The target is the phage tail termination protein from Rahnella.

Target sequence: MTPSMHERFKQWITESGLIAGYKLQMYQWRQLTADKGTQRYAVIQPNGGTPVRNDLGSEFYILLMIVAGQNDVEQPALDAQAIINFTQANPFDDCLGYIENMDATPTPVFTEENRMVLRLQFRIVYGE

Starting antibody Fv, with heavy (HC) and light (LC) chains each numbered sequentially: VH: EVQLQQSGPVLVKPGASVKISCKASGYSLTFSYIHWVRQSNGKSLEWIGRILIALGSASYKHNFKDKASLTVDKSSSTAYMELHSLTSEDSAVYYCARSSSYYWGQGTTLTVSS VL: QAVVTQESALTTSPGETVTLTCRSSTGAVDDSHYPNWVQEKPDHLFTGLIAGTDIRAPGVPARFSGSLIGDKAALTITGAQTEDEAIYFCALEYKDTAVFGGGTKLTVL

In silico complex, binder last:
């Protein structure tokens, strides 16, 4: 059984060890009821793609959204940069295929509760 | 293939400082956290701290903040831990490990004896 | 200060299924704690088994699996073998720091 691309991305990012301390979520960010404002989140969103006919490879886009705690900026910014650097150093994975980060440095946005949000976009090419 | 090679065993007197090295091979480790852990008397493991080799940022367990200093040499992909003001209670085997904990160094035995 | 608690010792037999658990003093364990499992064999030989709750390291036998069960992280050995006799540590991460459990000595008779 072949896992979906977002499941393969989840495995890849988890194996990097760079999202330790982040609550992993799929599709959309949901603040946990127990979160008093300090929980960090990593949200994996499939962000489109184009299956390639005649199998030169399939192209997939993944958005990784890093949601910091309230007033929590420095370490999540370092973690996001580390993920970008890790991708640049390791653009090939046996399970995921070719992966590249599409943005050099993400522009932070802030929620009403003053959580920093960093959006990392990835292009994945998987071929048989 | 990822490998972590640590410096050899060290025997020192109380009050000394030592520096233990952990050389990473494998490109992915340059952009990962290296964790430092010790095991005293062959029993429990204590997490000391971690450092991100590419960016040099370090975090420490509270009780080791004044005992340990983590640094990196990015050009050689080598992480260092300096231990200060050693006492006999610091005698242990010290390990470096990758942040996913798949790969551990072989350990560095530190003996602090008068 | 978080405390991570494991069974001190467990005994099993070849072919049986055994589950080791890892509890946090801070509450329920989830993926944000990045549960790791490490095996220690004689002569201080440490081998990582599981990272990020359930991701098996390359070369680790399929009989080792990780999960979350109730409020705990768990390591399950399905069909234990005599060479699985070892000490098993879990580690949980708390934002920027980590804590190891005391280790579980697994005896396979």
């Amino acid at each position: 059984m072949t896992p979906s691309m977002h499941e393969r991305f989840k495995q890849w990012i988890t194996e990097s060890g760079l999202i330790a301390g982040y609550k992993l979520q799929m599709y959309q960010w949901r603040q946990l009821t127990a979160d008093k404002g300090t929980q960090r989140y990593a949200v994996i969103q499939p962000n489109g793609g184009t299956p390639v006919r005649n199998d030169l490879g399939s192209e997939f886009y993944i958005l990784l959204m890093i949601v910091a705690g309230q007033n929590d900026v420095e370490q999540p910014a370092l973690d996001a940069q580390a993920i970008i650097n890790f991708t640049q150093a390791n653009p090939f994975d046996d399970c995921l295929g070719y992966i590249e980060n599409m943005d050099a440095t993400p522009t932070p946005v802030f929620t009403e509760e003053n959580r920093m949000v960093l959006r990392l976009q990835f292009r994945i090419v998987y071929g048989e | 293939e990822v490998q972590l090679q640590q410096s050899g065993p060290v025997l020192v007197k109380p009050g000394a400082s030592v520096k233990i090295s952990c050389k990473a091979s494998g490109y992915s480790l340059t952009f990962s956290y290296i964790h430092w852990v010790r095991q005293s008397n062959g029993k429990s493991l204590e997490w000391i701290g971690r450092i991100l080799i590419a960016l040099g940022s370090a975090s420490y367990k509270h009780n080791f903040k004044d005992k340990a200093s983590l640094t990196v040499d990015k050009s050689s992909s080598t992480a260092y831990m300096e231990l200060h003001s050693l006492t006999s209670e610091d005698s242990a085997v010290y390990y470096c490990a990758r942040s996913s904990s798949y790969y551990w160094g072989q350990g560095t035995t530190l003996t602090v004896s008068s | 200060q978080a405390v991570v608690t494991q069974e001190s010792a467990l005994t099993t037999s070849p072919g049986e299924t055994v589950t080791l658990t890892c509890r946090s003093s801070t509450g329920a364990v989830d993926d944000s704690h990045y549960p790791n499992w490490v095996q220690e064999k004689p002569d201080h030989l440490f081998t990582g088994l599981i990272a990020g709750t359930d991701i098996r390291a390359p070369g680790v036998p399929a009989r080792f699996s990780g999960s979350l069960i109730g409020d705990k992280a768990a390591l399950t050995i399905t069909g234990a073998q005599t060479e699985d006799e070892a000490i098993y540590f879990c580690a949980l991460e708390y934002k920027d720091t980590a804590v190891f459990g005391g280790g579980t000595k697994l005896t396979v008779l």

All structures and binding effects here are model predictions, so experiments might show something different.

## Step 1: HC 32 and LC 95

The mutations are S to I at HC position 32 and K to W at LC position 95. HC S32 only grazes target S16 and F86. LC K95 lies against target T38 and hydrogen bonds to its backbone, close to the like charge of target R40.

The pair is predicted to bind worse than the starting design, which remains the baseline. The variant cannot be placed reliably on the target, so its contacts offer no explanation and neither mutation can be singled out.

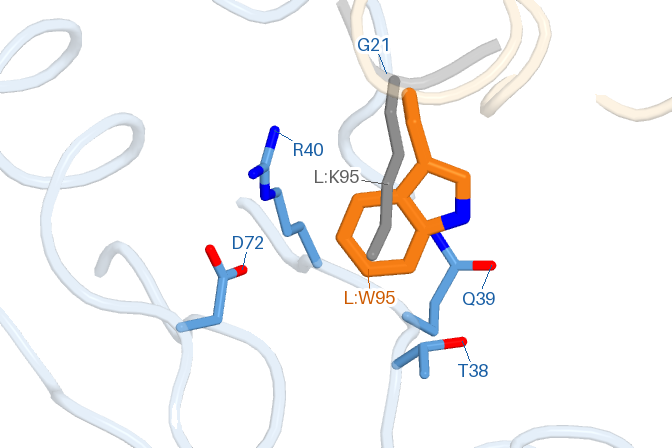
K to W at LC position 95, overlaid on the baseline pose near target T38, Q39 and R40, with the old side chain gray, the new one orange and target residues blue. These views use one predicted model apiece and draw its polar contacts as dashes; only those that persist from model to model count as bonds in the text.

## Step 2: HC 31 and HC 33

Two aromatic residues in CDR-H1 change: F to I at position 31 and Y to Q at position 33. HC F31 rests on target N85, F86 and A89, while HC Y33 contacts target L18 and hydrogen bonds to target Q75 and D79.

Together the mutations are predicted to be damaging, and both are dropped. No dependable binding mode emerges. Removing two rings plausibly costs packing against the target helix, though this step cannot divide the loss between them.

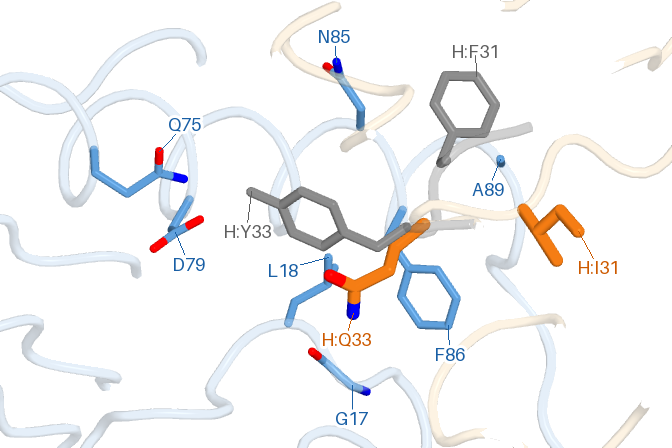
F to I at HC position 31 and Y to Q at HC position 33, overlaid on the baseline pose beside target L18, Q75, D79, F86 and A89.

## Step 3: HC 31 and HC 55

This step combines F to L at HC position 31 with L to N at HC position 55. The old residues meet the same target helix, HC F31 at N85, F86 and A89, and HC L55, from CDR-H2, at Q81.

The variant is predicted to bind more weakly, so the baseline stands. Its placement is too uncertain to assign contacts. Both mutations reduce the nonpolar surface facing the helix, and either could be responsible.

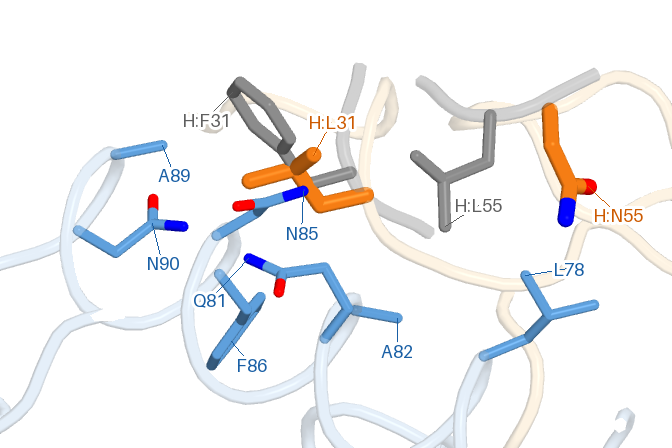
F to L at HC position 31 and L to N at HC position 55, with target Q81, A82, N85, F86 and A89.

## Step 4: HC 33

Y to Q at HC position 33 now comes alone. The tyrosine reaches from target loop residue L18 to its hydrogen-bond partners on the target helix, Q75 and D79.

By itself the mutation is predicted to be harmful, and it is discarded. Again there is no trustworthy complex to inspect. Glutamine can form hydrogen bonds, but it probably lacks the reach and rigid, flat surface needed to serve both parts of the site.

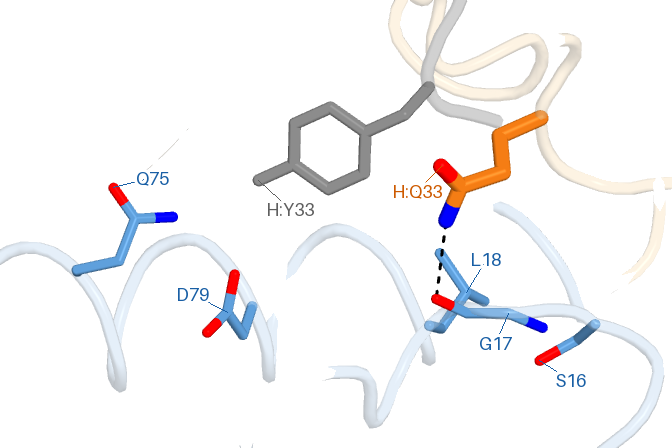
Y to Q at HC position 33, with target L18, Q75 and D79.

## Step 5: LC 55

In CDR-L2, the mutation is I to Y at position 55. LC I55 sits against Q11, T14 and E15 on a helix near the target's N terminus.

This design is predicted to bind better and becomes the baseline. LC Y55 touches the same residues, and its ring may cover their side chains more fully while its hydroxyl suits the polar surroundings. Elsewhere, HC L55 gains contact with target L78 and HC Y102 forms a hydrogen bond to target E15, so some benefit may come from how the whole Fv settles.

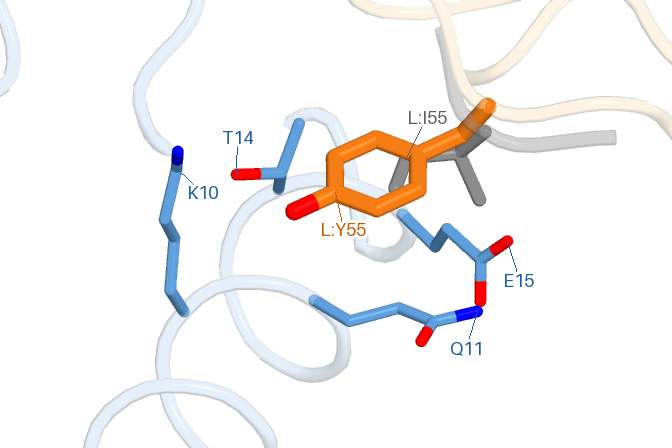
I to Y at LC position 55, with target K10, Q11, T14 and E15.

## Step 6: LC 96

Next is D to L at position 96, in CDR-L3. LC D96 forms a salt bridge with target R40 and also touches target Q75.

The mutation is predicted to be severely damaging and is not kept. The variant has no reliable bound arrangement. Leucine resembles aspartate in shape but has no charge, so the likely cost is leaving target R40 without its partner.

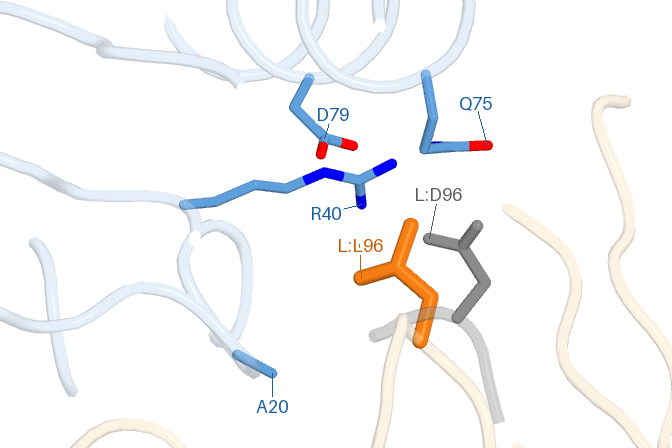
D to L at LC position 96, with target A20, R40, Q75 and D79.

## Step 7: HC 31 and HC 54

The HC takes F to Y at position 31 and A to D at position 54. In the current baseline, HC F31 lies on target F86 and A89, and HC A54 just reaches target N85.

The combination is predicted to be advantageous, and both mutations join the baseline. HC Y31 preserves the ring's contacts, while HC D54 rests against target N85 and hydrogen bonds to it. Pairing a carboxylate with that amide is a plausible source of the gain, but neither mutation is tested alone.

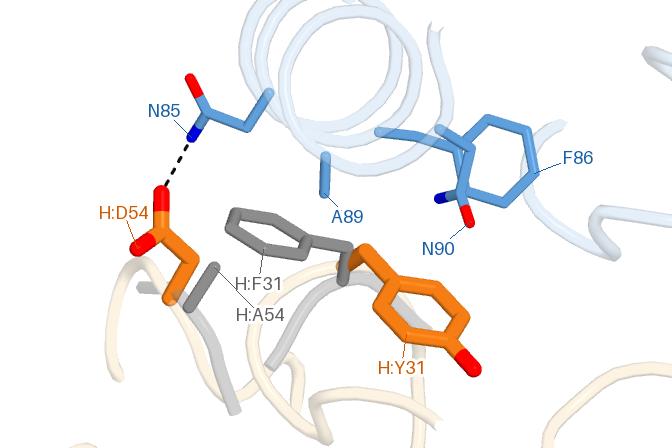
F to Y at HC position 31 and A to D at HC position 54, with target N85, F86, A89 and N90.

## Step 8: HC 33

The mutation is Y to N at HC position 33, where tyrosine contacts target L18 and hydrogen bonds to target Q75 and D79.

The resulting Fv is predicted to bind much more weakly, and the tyrosine stays. Its new contacts cannot be established. Asparagine is even shorter than the glutamine of step 4, and both results suggest that an amide cannot replace a ring with a hydroxyl at its tip.

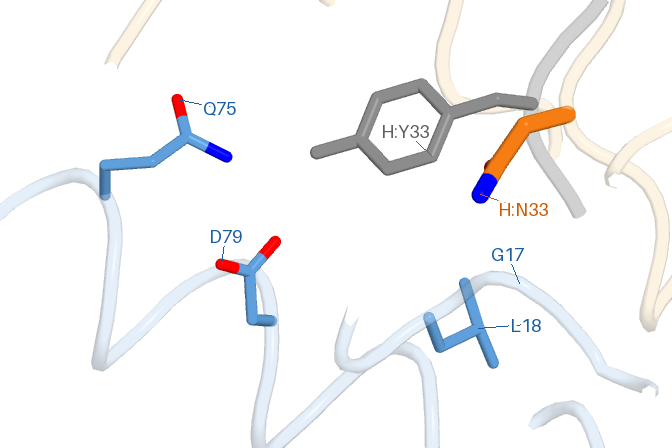
Y to N at HC position 33, overlaid on the baseline pose near target G17, L18, Q75 and D79.

## Step 9: LC 95

This step makes K to G at LC position 95. The lysine hydrogen bonds to the backbone of target T38 and lies along target T38 and R40, sharing the latter's positive charge.

With glycine the design is predicted to bind worse, leaving the baseline unchanged. LC G95 only brushes target A20 and G21, and LC E93 loses its contact with target A20. The lysine's interactions apparently outweigh any charge repulsion, and glycine may also loosen CDR-L3.

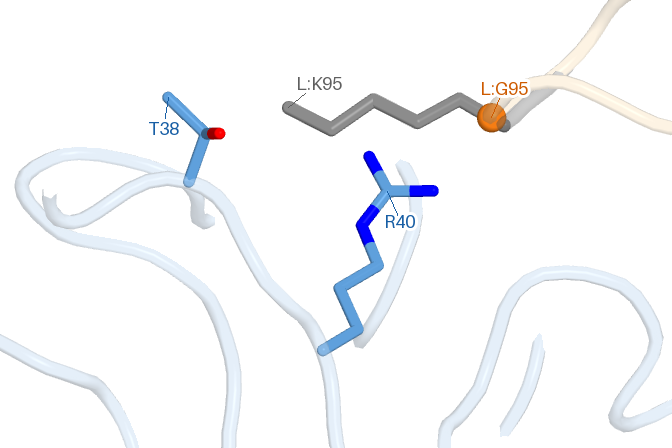
K to G at LC position 95, with target T38 and R40.

## Step 10: HC 99

In CDR-H3, the mutation is S to F at position 99. HC S99 makes only light contact with target S16 and G17 in this baseline.

Phenylalanine is predicted to be harmful here, so serine is retained. The ring finds no consistent partner on the target. HC L52 also loses contact with target A82, and the hydrogen bond from HC Y102 to target E15 disappears, suggesting that the added bulk shifts the neighboring interface.

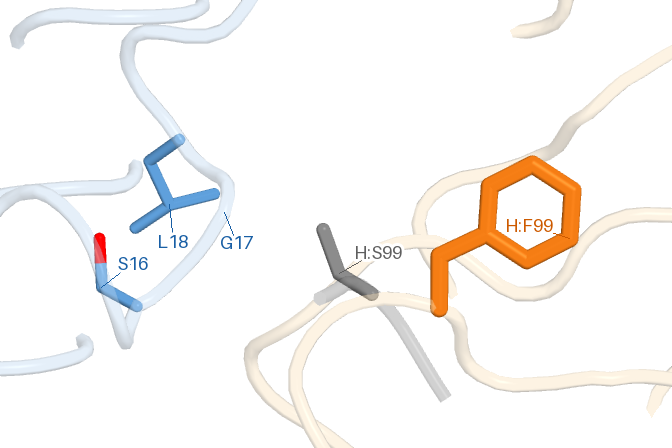
S to F at HC position 99, with target S16, G17 and L18.

## Step 11: HC 54 and LC 55

Here D to P at HC position 54 accompanies Y to H at LC position 55. HC D54 touches and hydrogen bonds to target N85, and LC Y55 covers target Q11, T14 and E15.

This variant is predicted to bind far worse, and neither mutation is carried forward. HC P54 has no stable target contact, and LC H55 keeps target Q11 and T14 but not E15. HC S57 gains a hydrogen bond to target Q75, but HC L55 leaves target Q81 and HC Y102 loses its bond to target E15. The hold on both helices seems to suffer, with each mutation's share unknown.

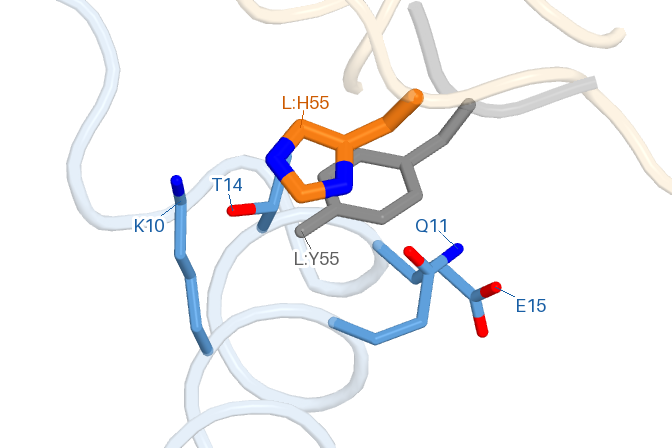
Y to H at LC position 55, with target K10, Q11, T14 and E15.

## Step 12: HC 32 and HC 57

Two HC serines change: S to L at position 32 and S to N at position 57. HC S32 is marginally in contact with target S16 and L18, as is HC S57 with target Q75 and L78.

The pair is predicted to be helpful and enters the baseline. HC L32 nestles against target S16, L18 and F86, and HC N57 meets target L78. Leucine plausibly fills a largely hydrophobic gap, although the gain could come from either site. The isoleucine at HC 32 in step 1 came with a different companion mutation, so the two side chains cannot be compared directly.

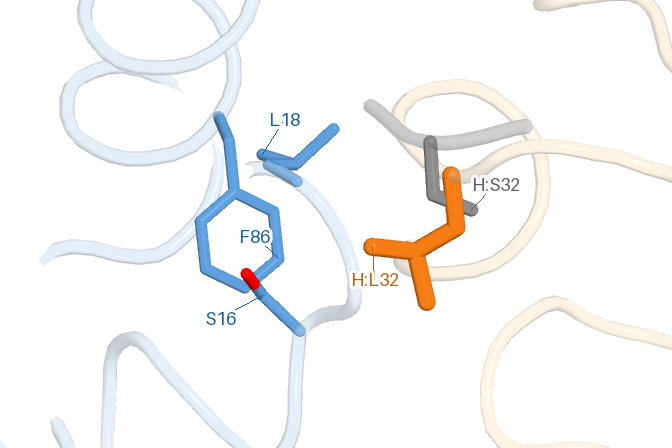
S to L at HC position 32, with target S16, L18 and F86.

## Step 13: LC 32

In CDR-L1, the mutation is S to F at position 32. LC S32 shares a main-chain hydrogen bond with target G21 and touches target Y22 and K23.

The new design is predicted to bind more tightly and takes over as the baseline. LC F32 keeps those interactions and adds packing against target G21 and Q39, while LC D30 now also lies against target K23. The ring probably helps by covering more of the target's loops without disturbing the backbone pairing.

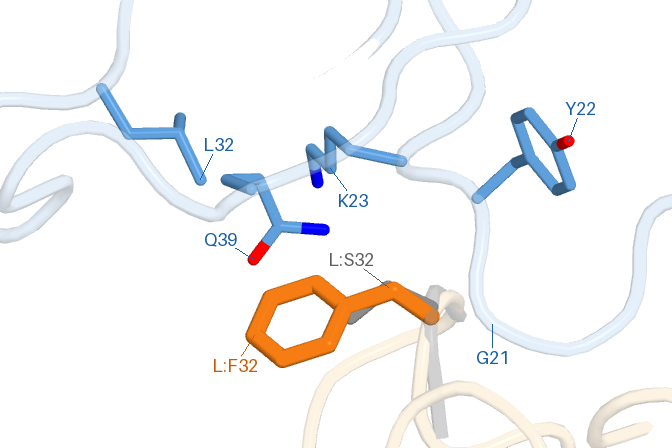
S to F at LC position 32, with target G21, Y22, K23 and Q39.

## Step 14: HC 50 and LC 34

The mutations are R to I at HC position 50 and Y to L at LC position 34. HC R50 skims target Q75. LC Y34 lies across target T14, G17 and A20 and hydrogen bonds to the backbone of T14.

These changes are predicted to be very harmful and are dropped. No convincing complex is obtained. Leucine cannot make the tyrosine's hydrogen bond, which may contribute, but losing the arginine could also matter despite its slight contact.

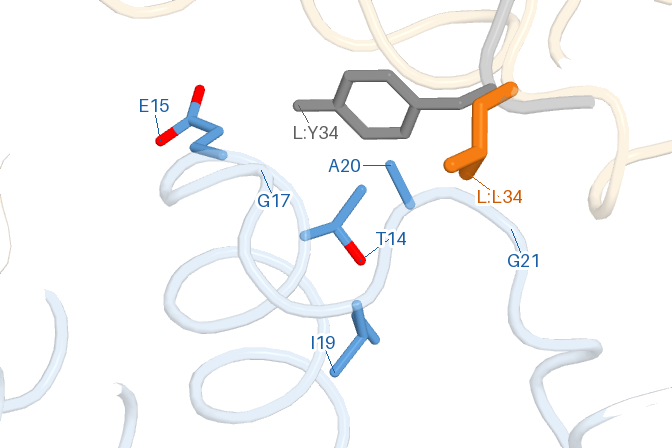
Y to L at LC position 34, overlaid on the baseline pose near target T14, G17 and A20.

## Step 15: LC 34

The single mutation is Y to V at LC position 34. The tyrosine spans target T14, G17 and A20, with a hydrogen bond to the T14 backbone.

The valine variant is predicted to bind more weakly, and the baseline holds. LC V34 reaches only target A20. LC K95 gains a main-chain hydrogen bond with target G21 and contact with target R40, but LC D30 and D31 lose packing against target K23, and LC D31 loses its salt bridge there. A short aliphatic side chain seems unable to anchor CDR-L1 as tyrosine does, consistent with step 14.

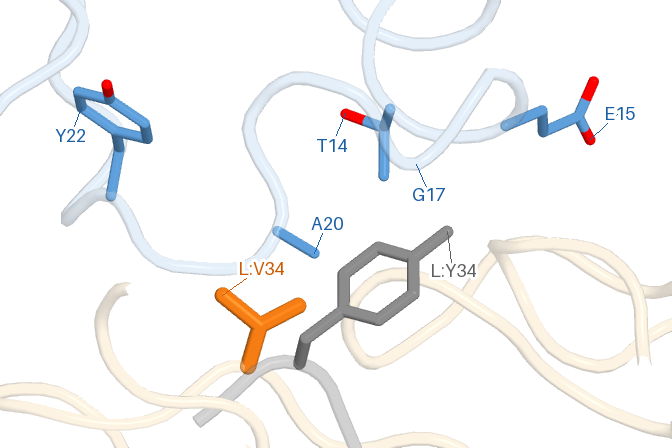
Y to V at LC position 34, with target T14, G17, A20 and Y22.

## The final design

The best design overall is the baseline from step 13, which is predicted to bind far better than the start. Its HC carries F to Y at position 31, S to L at 32, A to D at 54 and S to N at 57. Its LC carries S to F at position 32 and I to Y at 55.

Final sequence: VH: EVQLQQSGPVLVKPGASVKISCKASGYSLTYLYIHWVRQSNGKSLEWIGRILIDLGNASYKHNFKDKASLTVDKSSSTAYMELHSLTSEDSAVYYCARSSSYYWGQGTTLTVSS VL: QAVVTQESALTTSPGETVTLTCRSSTGAVDDFHYPNWVQEKPDHLFTGLIAGTDYRAPGVPARFSGSLIGDKAALTITGAQTEDEAIYFCALEYKDTAVFGGGTKLTVL

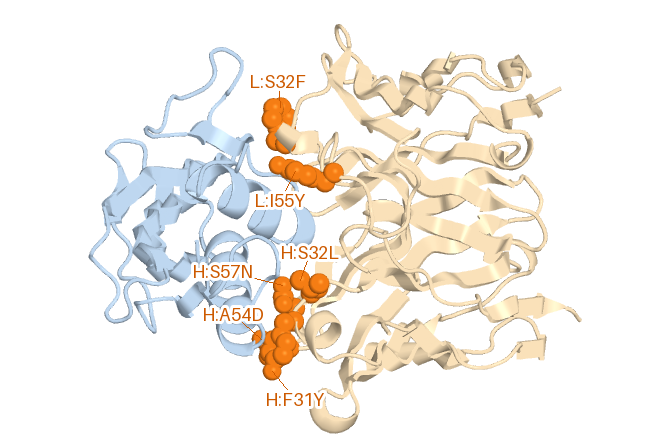
The whole final complex, with the target pale blue, the binder pale orange and side chains that differ from the start as orange spheres.

## What this target wants

Along the target helix from Q75 to A89, the predictions favor tyrosine at HC 33, linking target L18 to Q75 and D79. They also favor an aromatic ring at HC 31, leucine at HC 32 beside target L18 and F86, a hydrogen-bond acceptor at HC 54 for target N85, and asparagine at HC 57, although these preferences rest on paired mutations.

On the LC, they favor tyrosines at 55 and 34 over the target stretch from Q11 to A20, and phenylalanine at 32 against target G21 to K23. Acidic residues suit the basic parts of the site, with LC D96 facing target R40 and the untested LC D30 and D31 facing target K23.

The predictions argue against amides at HC 33, smaller aliphatic residues at LC 34, glycine at LC 95, a hydrophobic replacement for LC D96, and a bulky ring at HC 99. Larger side chains are favored where they add contact while leaving the existing hydrogen bonds and salt bridges in place.